The nanobody in this run covered an exposed strand of a type 11 methyltransferase from Alphaproteobacteria, along with the loops at either end and part of a nearby helix. Every structure and binding outcome here was computed, not measured.

Target: MRTLGYSDAYLGFLASGPRARAVDHVCDVGCGTGAFAEAWMGIYGAAANVTLMDPSELMLDRAAAALMRRGGDVATVQAGIEGFRPTGPFDHLLMAHVIEHVPDPTAALRQLRGWVTPGARLWLVVSKPHWCNAIIWLQWRHRAFQEVEVTAVLQDTGWRLEDTYAFPSGPPSRTSRGYLATAI

Starting nanobody: QVQLVESGGGSVQAGGSLRLSCAASGYTISKYSMGWFRQAPGKEREGVAALLTRFRLPYYADSVKGRFTVSLDNAKNTVYLQMNSLKPEDTALYYCAAFLSPNRLTLEPEKWDYWGQGTQVTVSA

Predicted complex (target, then binder):
Amino acid sequence: MRTLGYSDAYLGFLASGPRARAVDHVCDVGCGTGAFAEAWMGIYGAAANVTLMDPSELMLDRAAAALMRRGGDVATVQAGIEGFRPTGPFDHLLMAHVIEHVPDPTAALRQLRGWVTPGARLWLVVSKPHWCNAIIWLQWRHRAFQEVEVTAVLQDTGWRLEDTYAFPSGPPSRTSRGYLATAI
Amino acid sequence: QVQLVESGGGSVQAGGSLRLSCAASGYTISKYSMGWFRQAPGKEREGVAALLTRFRLPYYADSVKGRFTVSLDNAKNTVYLQMNSLKPEDTALYYCAAFLSPNRLTLEPEKWDYWGQGTQVTVSA
Repeated sequence: MRTLGYSDAYLGFLASGPRARAVDHVCDVGCGTGAFAEAWMGIYGAAANVTLMDPSELMLDRAAAALMRRGGDVATVQAGIEGFRPTGPFDHLLMAHVIEHVPDPTAALRQLRGWVTPGARLWLVVSKPHWCNAIIWLQWRHRAFQEVEVTAVLQDTGWRLEDTYAFPSGPPSRTSRGYLATAI
Repeated sequence: QVQLVESGGGSVQAGGSLRLSCAASGYTISKYSMGWFRQAPGKEREGVAALLTRFRLPYYADSVKGRFTVSLDNAKNTVYLQMNSLKPEDTALYYCAAFLSPNRLTLEPEKWDYWGQGTQVTVSA
């Protein structure tokens, strides 16, 4: 399995925004195999303060192993967004390709806002709608979001959109967009 | 031999506060996860709060949001659960538990390795 394409894409997104401090604490929410957190660790080094969160024990095992191979000593939390409430201050939240799969994206982003204090940053990667018309999108119940919808949901849930990011070629480039937001 | 001893339970009126303590022996709490669970009569045991102590990451069930705080004292090898704004539905037998994973947190009771005997908390209307 090749993860370099995803890591390269996420590196570009992270590099496009403001630089984090070495002491910043980041949580990869719905981390999957850990590709987004790996990109973070690639920029900030193995000593980066990273928490991996996913409801799947299997995904957490894979993600933790991947970061450990890079020399990371990371915290892991087996939980979904709902039902658990972290109170440790996170300076950054990473979330890639999760919001499309939750039953209520607005509730999910509101939950995430409650995990942080004002000034924390959200690095959100969301599938774009297919270029086809809205009828195809609605018929397939595709969870891809238009940029205007993502912006509105962020604003309604206590996040100020700072910038958007268009991925170049490769995954997730054609079907995804990055959103950098700040907790208000 | 790992032992976990809870104390601090009791009866209180709704809106009151209690502080539970869990003294650990044979186990260094700063290395692993500690948690608080509860079981009401006729109900399954459920997670209330947990602390991934090595990383100082506390987690809470939604039902206790903003009312309960987990903390630790490394010198006393003791974990605390501060319970404020108590409600009658908080009435339960409260257990301290230890999970021997230095970097994993979960609130699934079946994954936890060691358990105390429990301390009763009763909240009257």

Numbering is sequential along each chain, not by an antibody scheme. In the starting model, binder N103 and L105 in CDR3 paired with the target backbone at T76 and Q78, while CDR2 lay over target D73 to V77. Each design was built on and compared with the template, the best sequence up to that point. Edits always refer to the binder.

## Design 1

Y59R/L105G/L107T was predicted to weaken binding sharply. No reliable complex emerged. Y59 had rested against target V77, L105 had paired with the strand, and L107 had lacked a steady partner. Glycine may have loosened the pairing, though the edits could not be separated.

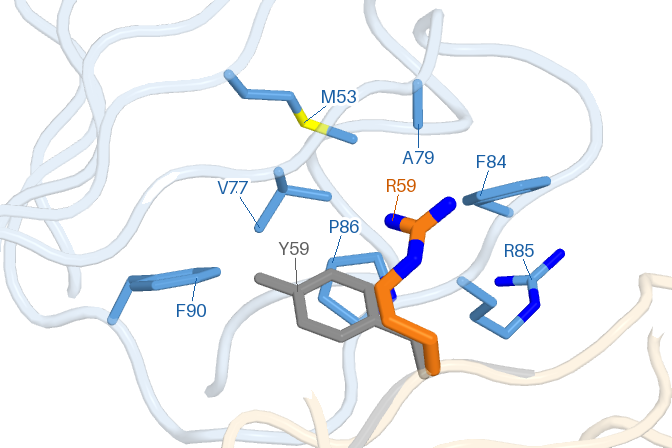
Y59R overlaid on the template's pose near target V77 and F84, with the old side chain gray, the new one orange and target residues blue. The close-ups each come from a single predicted structure, whose polar contacts are dashed; the discussion ignores those that don't recur across predictions.

## Design 2

F55L/L57V/K111Y came out far behind in the prediction. F55 had covered target D73 to A75, L57 had grazed H25, and K111 had formed a salt bridge with E57. Smaller CDR2 side chains and the missing charge were plausible causes, but the new placement was uncertain.

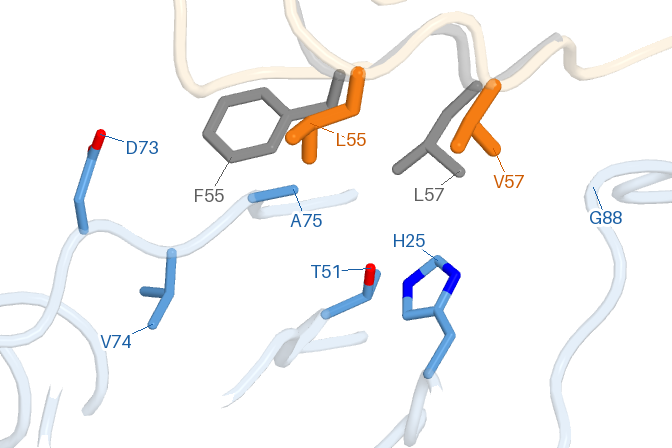
F55L/L57V overlaid on the template's pose near target H25, T51 and D73 to A75.

## Design 3

P58W/Y59F/R104Y outperformed the start in silico and became the template. In CDR2, W58 gained a backbone hydrogen bond to target T87, possibly because tryptophan has the amide hydrogen that proline lacks. F59 kept target V77 and added F84, a fitting nonpolar environment for its ring.

In CDR3, R104 had contacted target L60 and T76 and formed a salt bridge with D61. Y104 instead leaned on Q78 and hydrogen-bonded to it. Together the edits outweighed those losses and binder L52's weaker contact with A75.

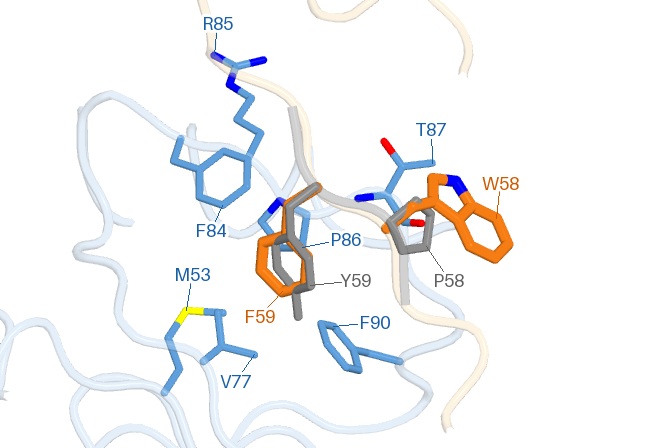
P58W/Y59F beside target V77, F84 and T87.

## Design 4

F55I/Y104M/L105F was predicted to impair binding severely. The model could not settle on a complex. The edits removed the ring over target D73 to A75 and Y104's hydrogen bond to Q78, and enlarged a side chain already touching V77.

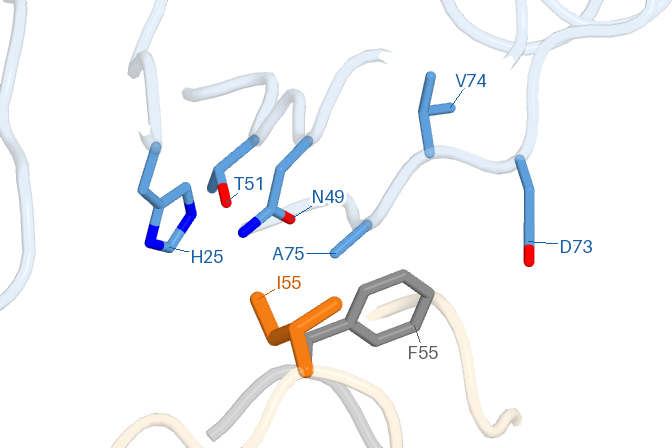
F55I beside target D73, V74 and A75.

## Design 5

R56L/L57V/L107I underperformed by a wide margin in silico. Binder L57 had reached target H25 and F90, whereas the shorter valine met F84 instead. Position 56 lost its faint contact with P89, and position 107 still only brushed Q78. Lost reach at 57 seemed the likeliest cause.

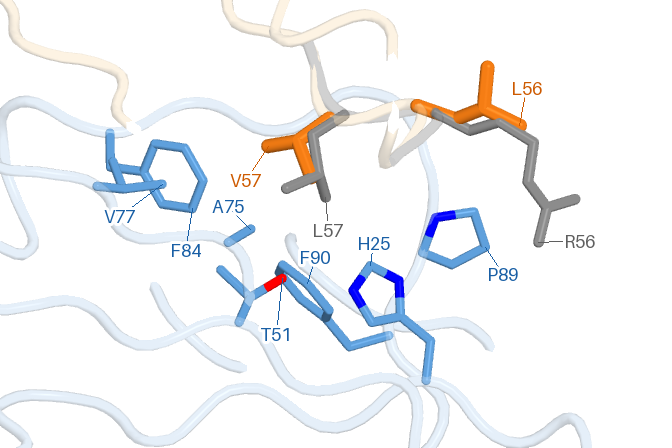
R56L/L57V near target H25, F84, P89 and F90.

## Design 6

With L57Y/N103G/K111R, predicted binding weakened greatly. No trustworthy arrangement was found. Tyrosine may have crowded target H25 and F90, and glycine removed the side chain that hydrogen-bonded to the V74 backbone. Arginine at least preserved the charge facing target E57.

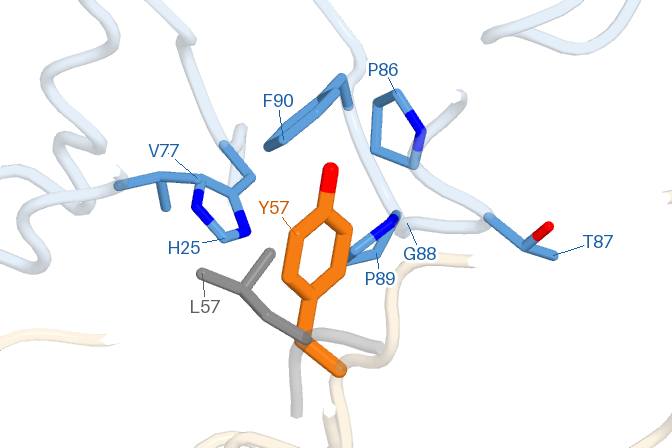
L57Y overlaid on the template's pose near target H25 and F90.

## Design 7

F99N came out behind in the prediction. Neither residue at this CDR3 position touched the target consistently, so the contacts did not explain the result.

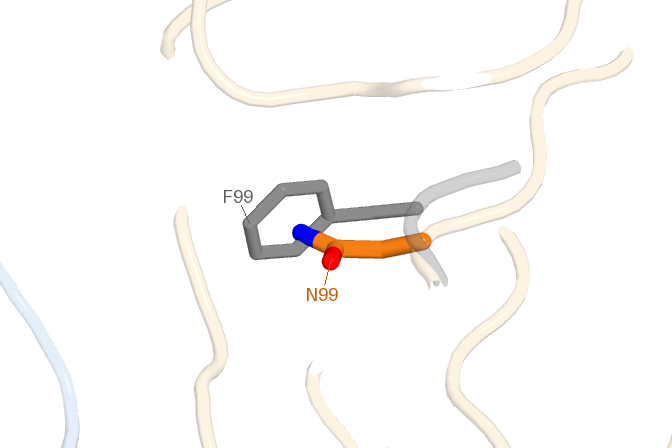
F99N, with no target residue close enough to draw.

## Design 8

F55Y/Y104L/L105R fell far behind the template in silico. Its docking was unresolved. Leucine could not reproduce Y104's hydrogen bond to target Q78, and arginine put a charge where L105 had met nonpolar V77. The effect of the added hydroxyl at 55 could not be isolated.

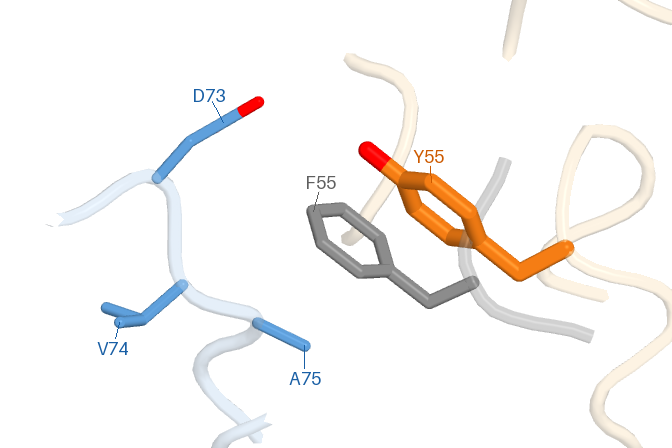
F55Y overlaid on the template's pose beside target D73 to A75.

## Design 9

For F59T/L105S/L107A, the prediction was much weaker binding. It gave no dependable complex. F59 and L105 had both lain against target V77, and small polar replacements probably left that patch poorly covered. L107 had only skimmed Q78.

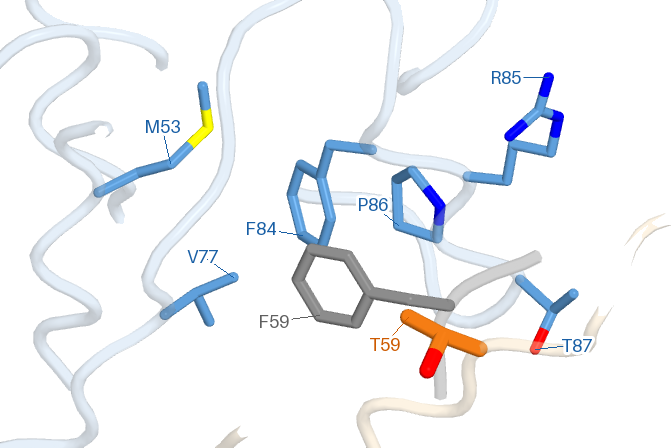
F59T near target V77 and F84.

## Design 10

L52I/F59N/L105K was predicted to impair binding heavily. The binder's position was left uncertain. L52 had scarcely met target A75, so suspicion fell on asparagine and lysine, which would be costly to bury against the hydrocarbon of V77 and F84.

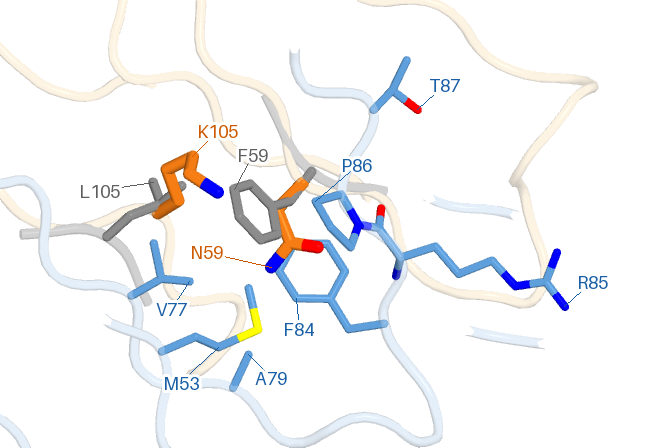
F59N/L105K overlaid on the template's pose near target V77, A79 and F84.

## Design 11

F55M/Y104L/L105F strongly underperformed in silico. No convincing complex formed. As in design 4, the ring over target D73 to A75 and the hydroxyl at 104 were gone, and phenylalanine faced V77. Keeping these positions hydrophobic was apparently not enough.

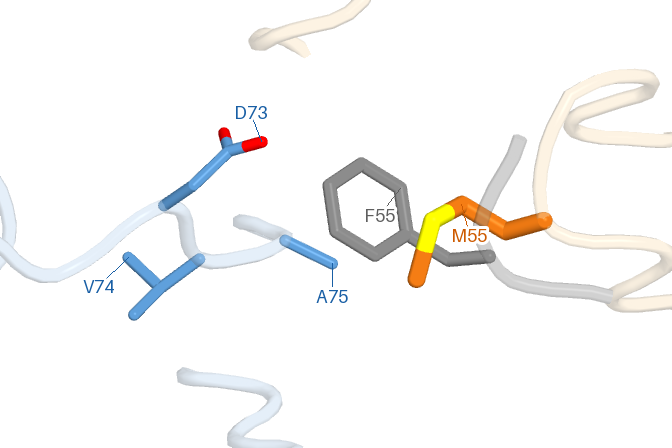
F55M overlaid on the template's pose beside target D73 to A75.

## Design 12

T53S/R54K/L107E was predicted to strengthen binding and became the template. Position 53 remained without a steady partner, and K54 preserved the salt bridge to target D73.

The visible change was in CDR3. L107 had only brushed target Q78, but E107 paired with its backbone, nestled against A79 and F84, and hydrogen-bonded to the backbone of G80 and F84. A carboxylate can accept hydrogen bonds from exposed loop amides, as leucine's side chain cannot, making this edit the likeliest contributor. Binder A50 also gained contact with F84, while N103 and E108 added hydrogen bonds to D73 and Q78, respectively.

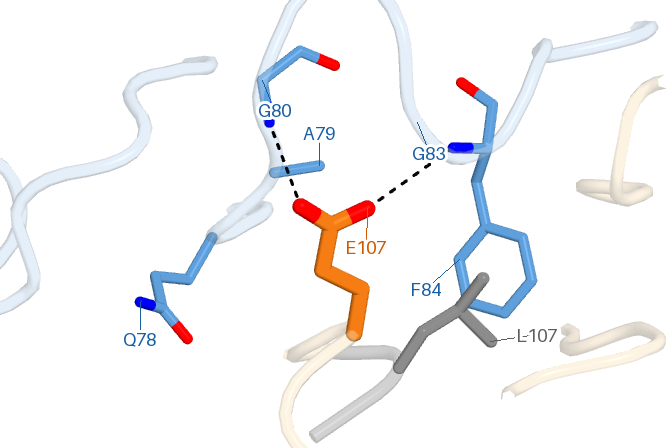
L107E beside target Q78, A79, G80 and F84.

## Design 13

F59Y/E107L/E108D came out well behind in the prediction. Leucine lost the whole E107 network, and the shorter D108 no longer hydrogen-bonded to target Q78. The ring at 59 left V77 and P86 for A79 and G83, keeping F84, and binder Y60 lost its backbone bond to R85. Undoing two retained edits seemed to disturb both loops.

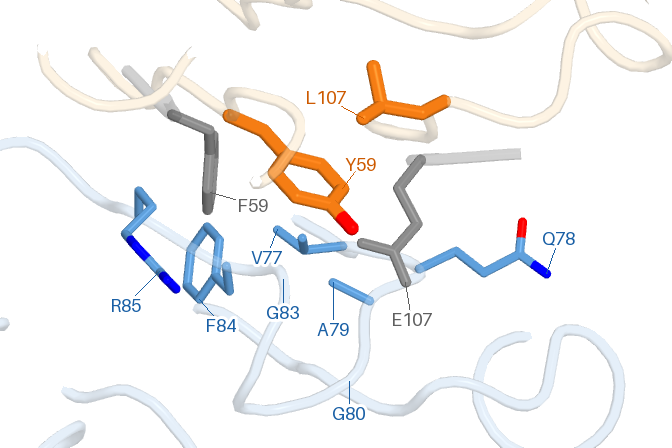
F59Y/E107L near target V77, A79, G80 and F84.

## Design 14

R56N/Y104S/E108P was predicted to weaken binding substantially. The binder shifted. Y104 had covered target T76 and Q78, but serine only grazed T76, and P108 lost Q78. Binder T106 also left Q78, and E107 lost its bond to G80. Position 56 stayed marginal at P89, which pointed toward the CDR3 edits.

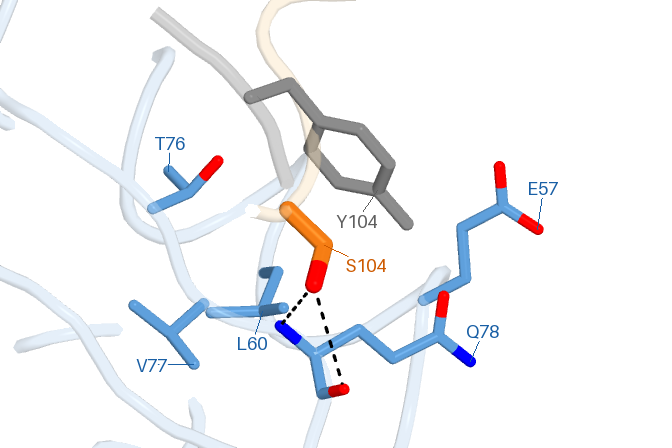
Y104S beside target T76 and Q78.

## Design 15

In silico, R56Y/L57F/W58D underperformed badly. No credible placement emerged. R56 had been peripheral, but phenylalanine may not have fitted L57's niche among target H25, T51 and F90. W58 had bonded to T87 through its backbone, so any harm from aspartate may have been indirect.

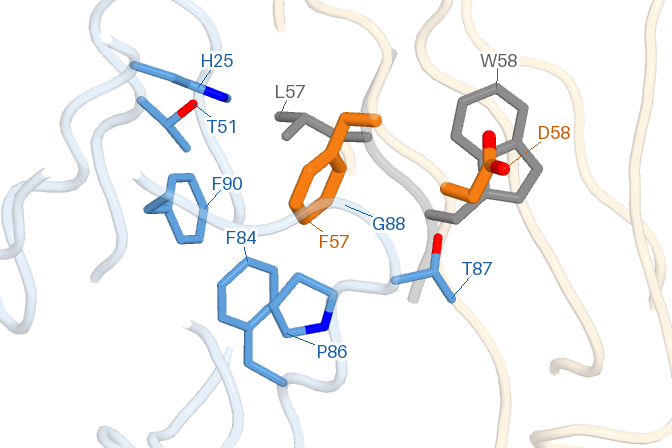
L57F/W58D near target H25, T51, T87 and F90.

## Design 16

E108K left predicted binding about unchanged, and the template stayed. Lysine still lay against target Q78 but lost the hydrogen bond, and binder T106 lost its Q78 contact. Since a charge reversal was tolerated, neither that bond nor the negative charge appeared essential.

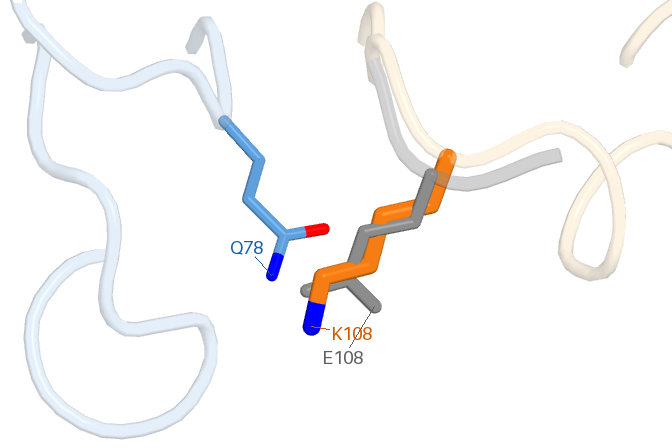
E108K beside target Q78.

## Design 17

F99N was predicted to improve binding and was kept. Again, neither residue contacted the target steadily. The same edit had come out behind on the earlier template, so the difference may have reflected loop context or variability in the prediction.

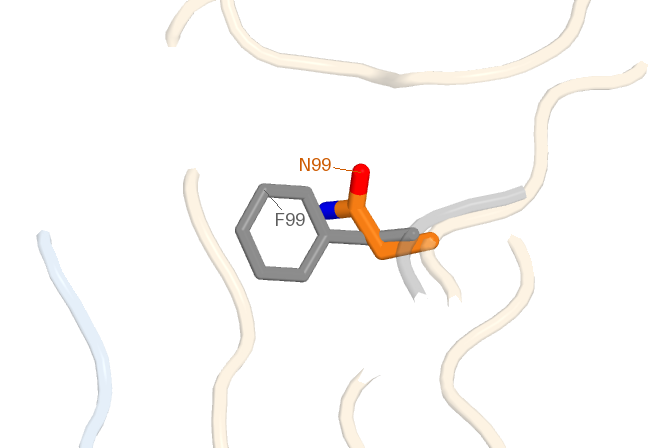
F99N, with no target residue in drawing range.

## What the target wants

The best design was design 17, carrying T53S/R54K/P58W/Y59F/F99N/R104Y/L107E. It came out far ahead of the start in the prediction, with a confidently modelled interface.

Final nanobody: QVQLVESGGGSVQAGGSLRLSCAASGYTISKYSMGWFRQAPGKEREGVAALLSKFRLWFYADSVKGRFTVSLDNAKNTVYLQMNSLKPEDTALYYCAANLSPNYLTEEPEKWDYWGQGTQVTVSA

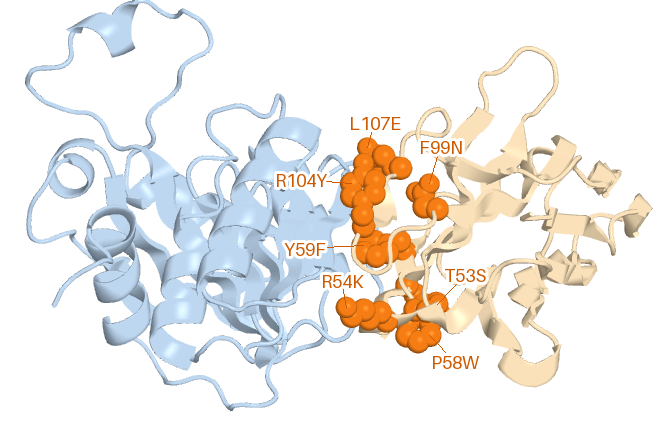
The final complex, with the target pale blue, the binder pale orange and side chains changed from the start as orange spheres.

The predictions favored pairing the backbones of binder N103, L105 and E107 with target T76 and Q78, and those of W58 and Y60 with T87 and R85. Among side chains, they favored asparagine at 103 toward target V74, tyrosine at 104 over Q78, and glutamate at 107 toward the G80 to F84 loop.

Nonpolar coverage came from binder F55 over target D73 to A75, L57 among H25, T51 and F90, and F59 and L105 around V77 and F84. At the edges, binder K54, K111 and D62 complemented target D73, E57 and R85, while position 108 tolerated either charge.

The predictions disfavored small or strongly polar residues at 59 and 105, resizing L57, and replacing F55 or Y104. Those edits always came in groups, so each warning remained an inference.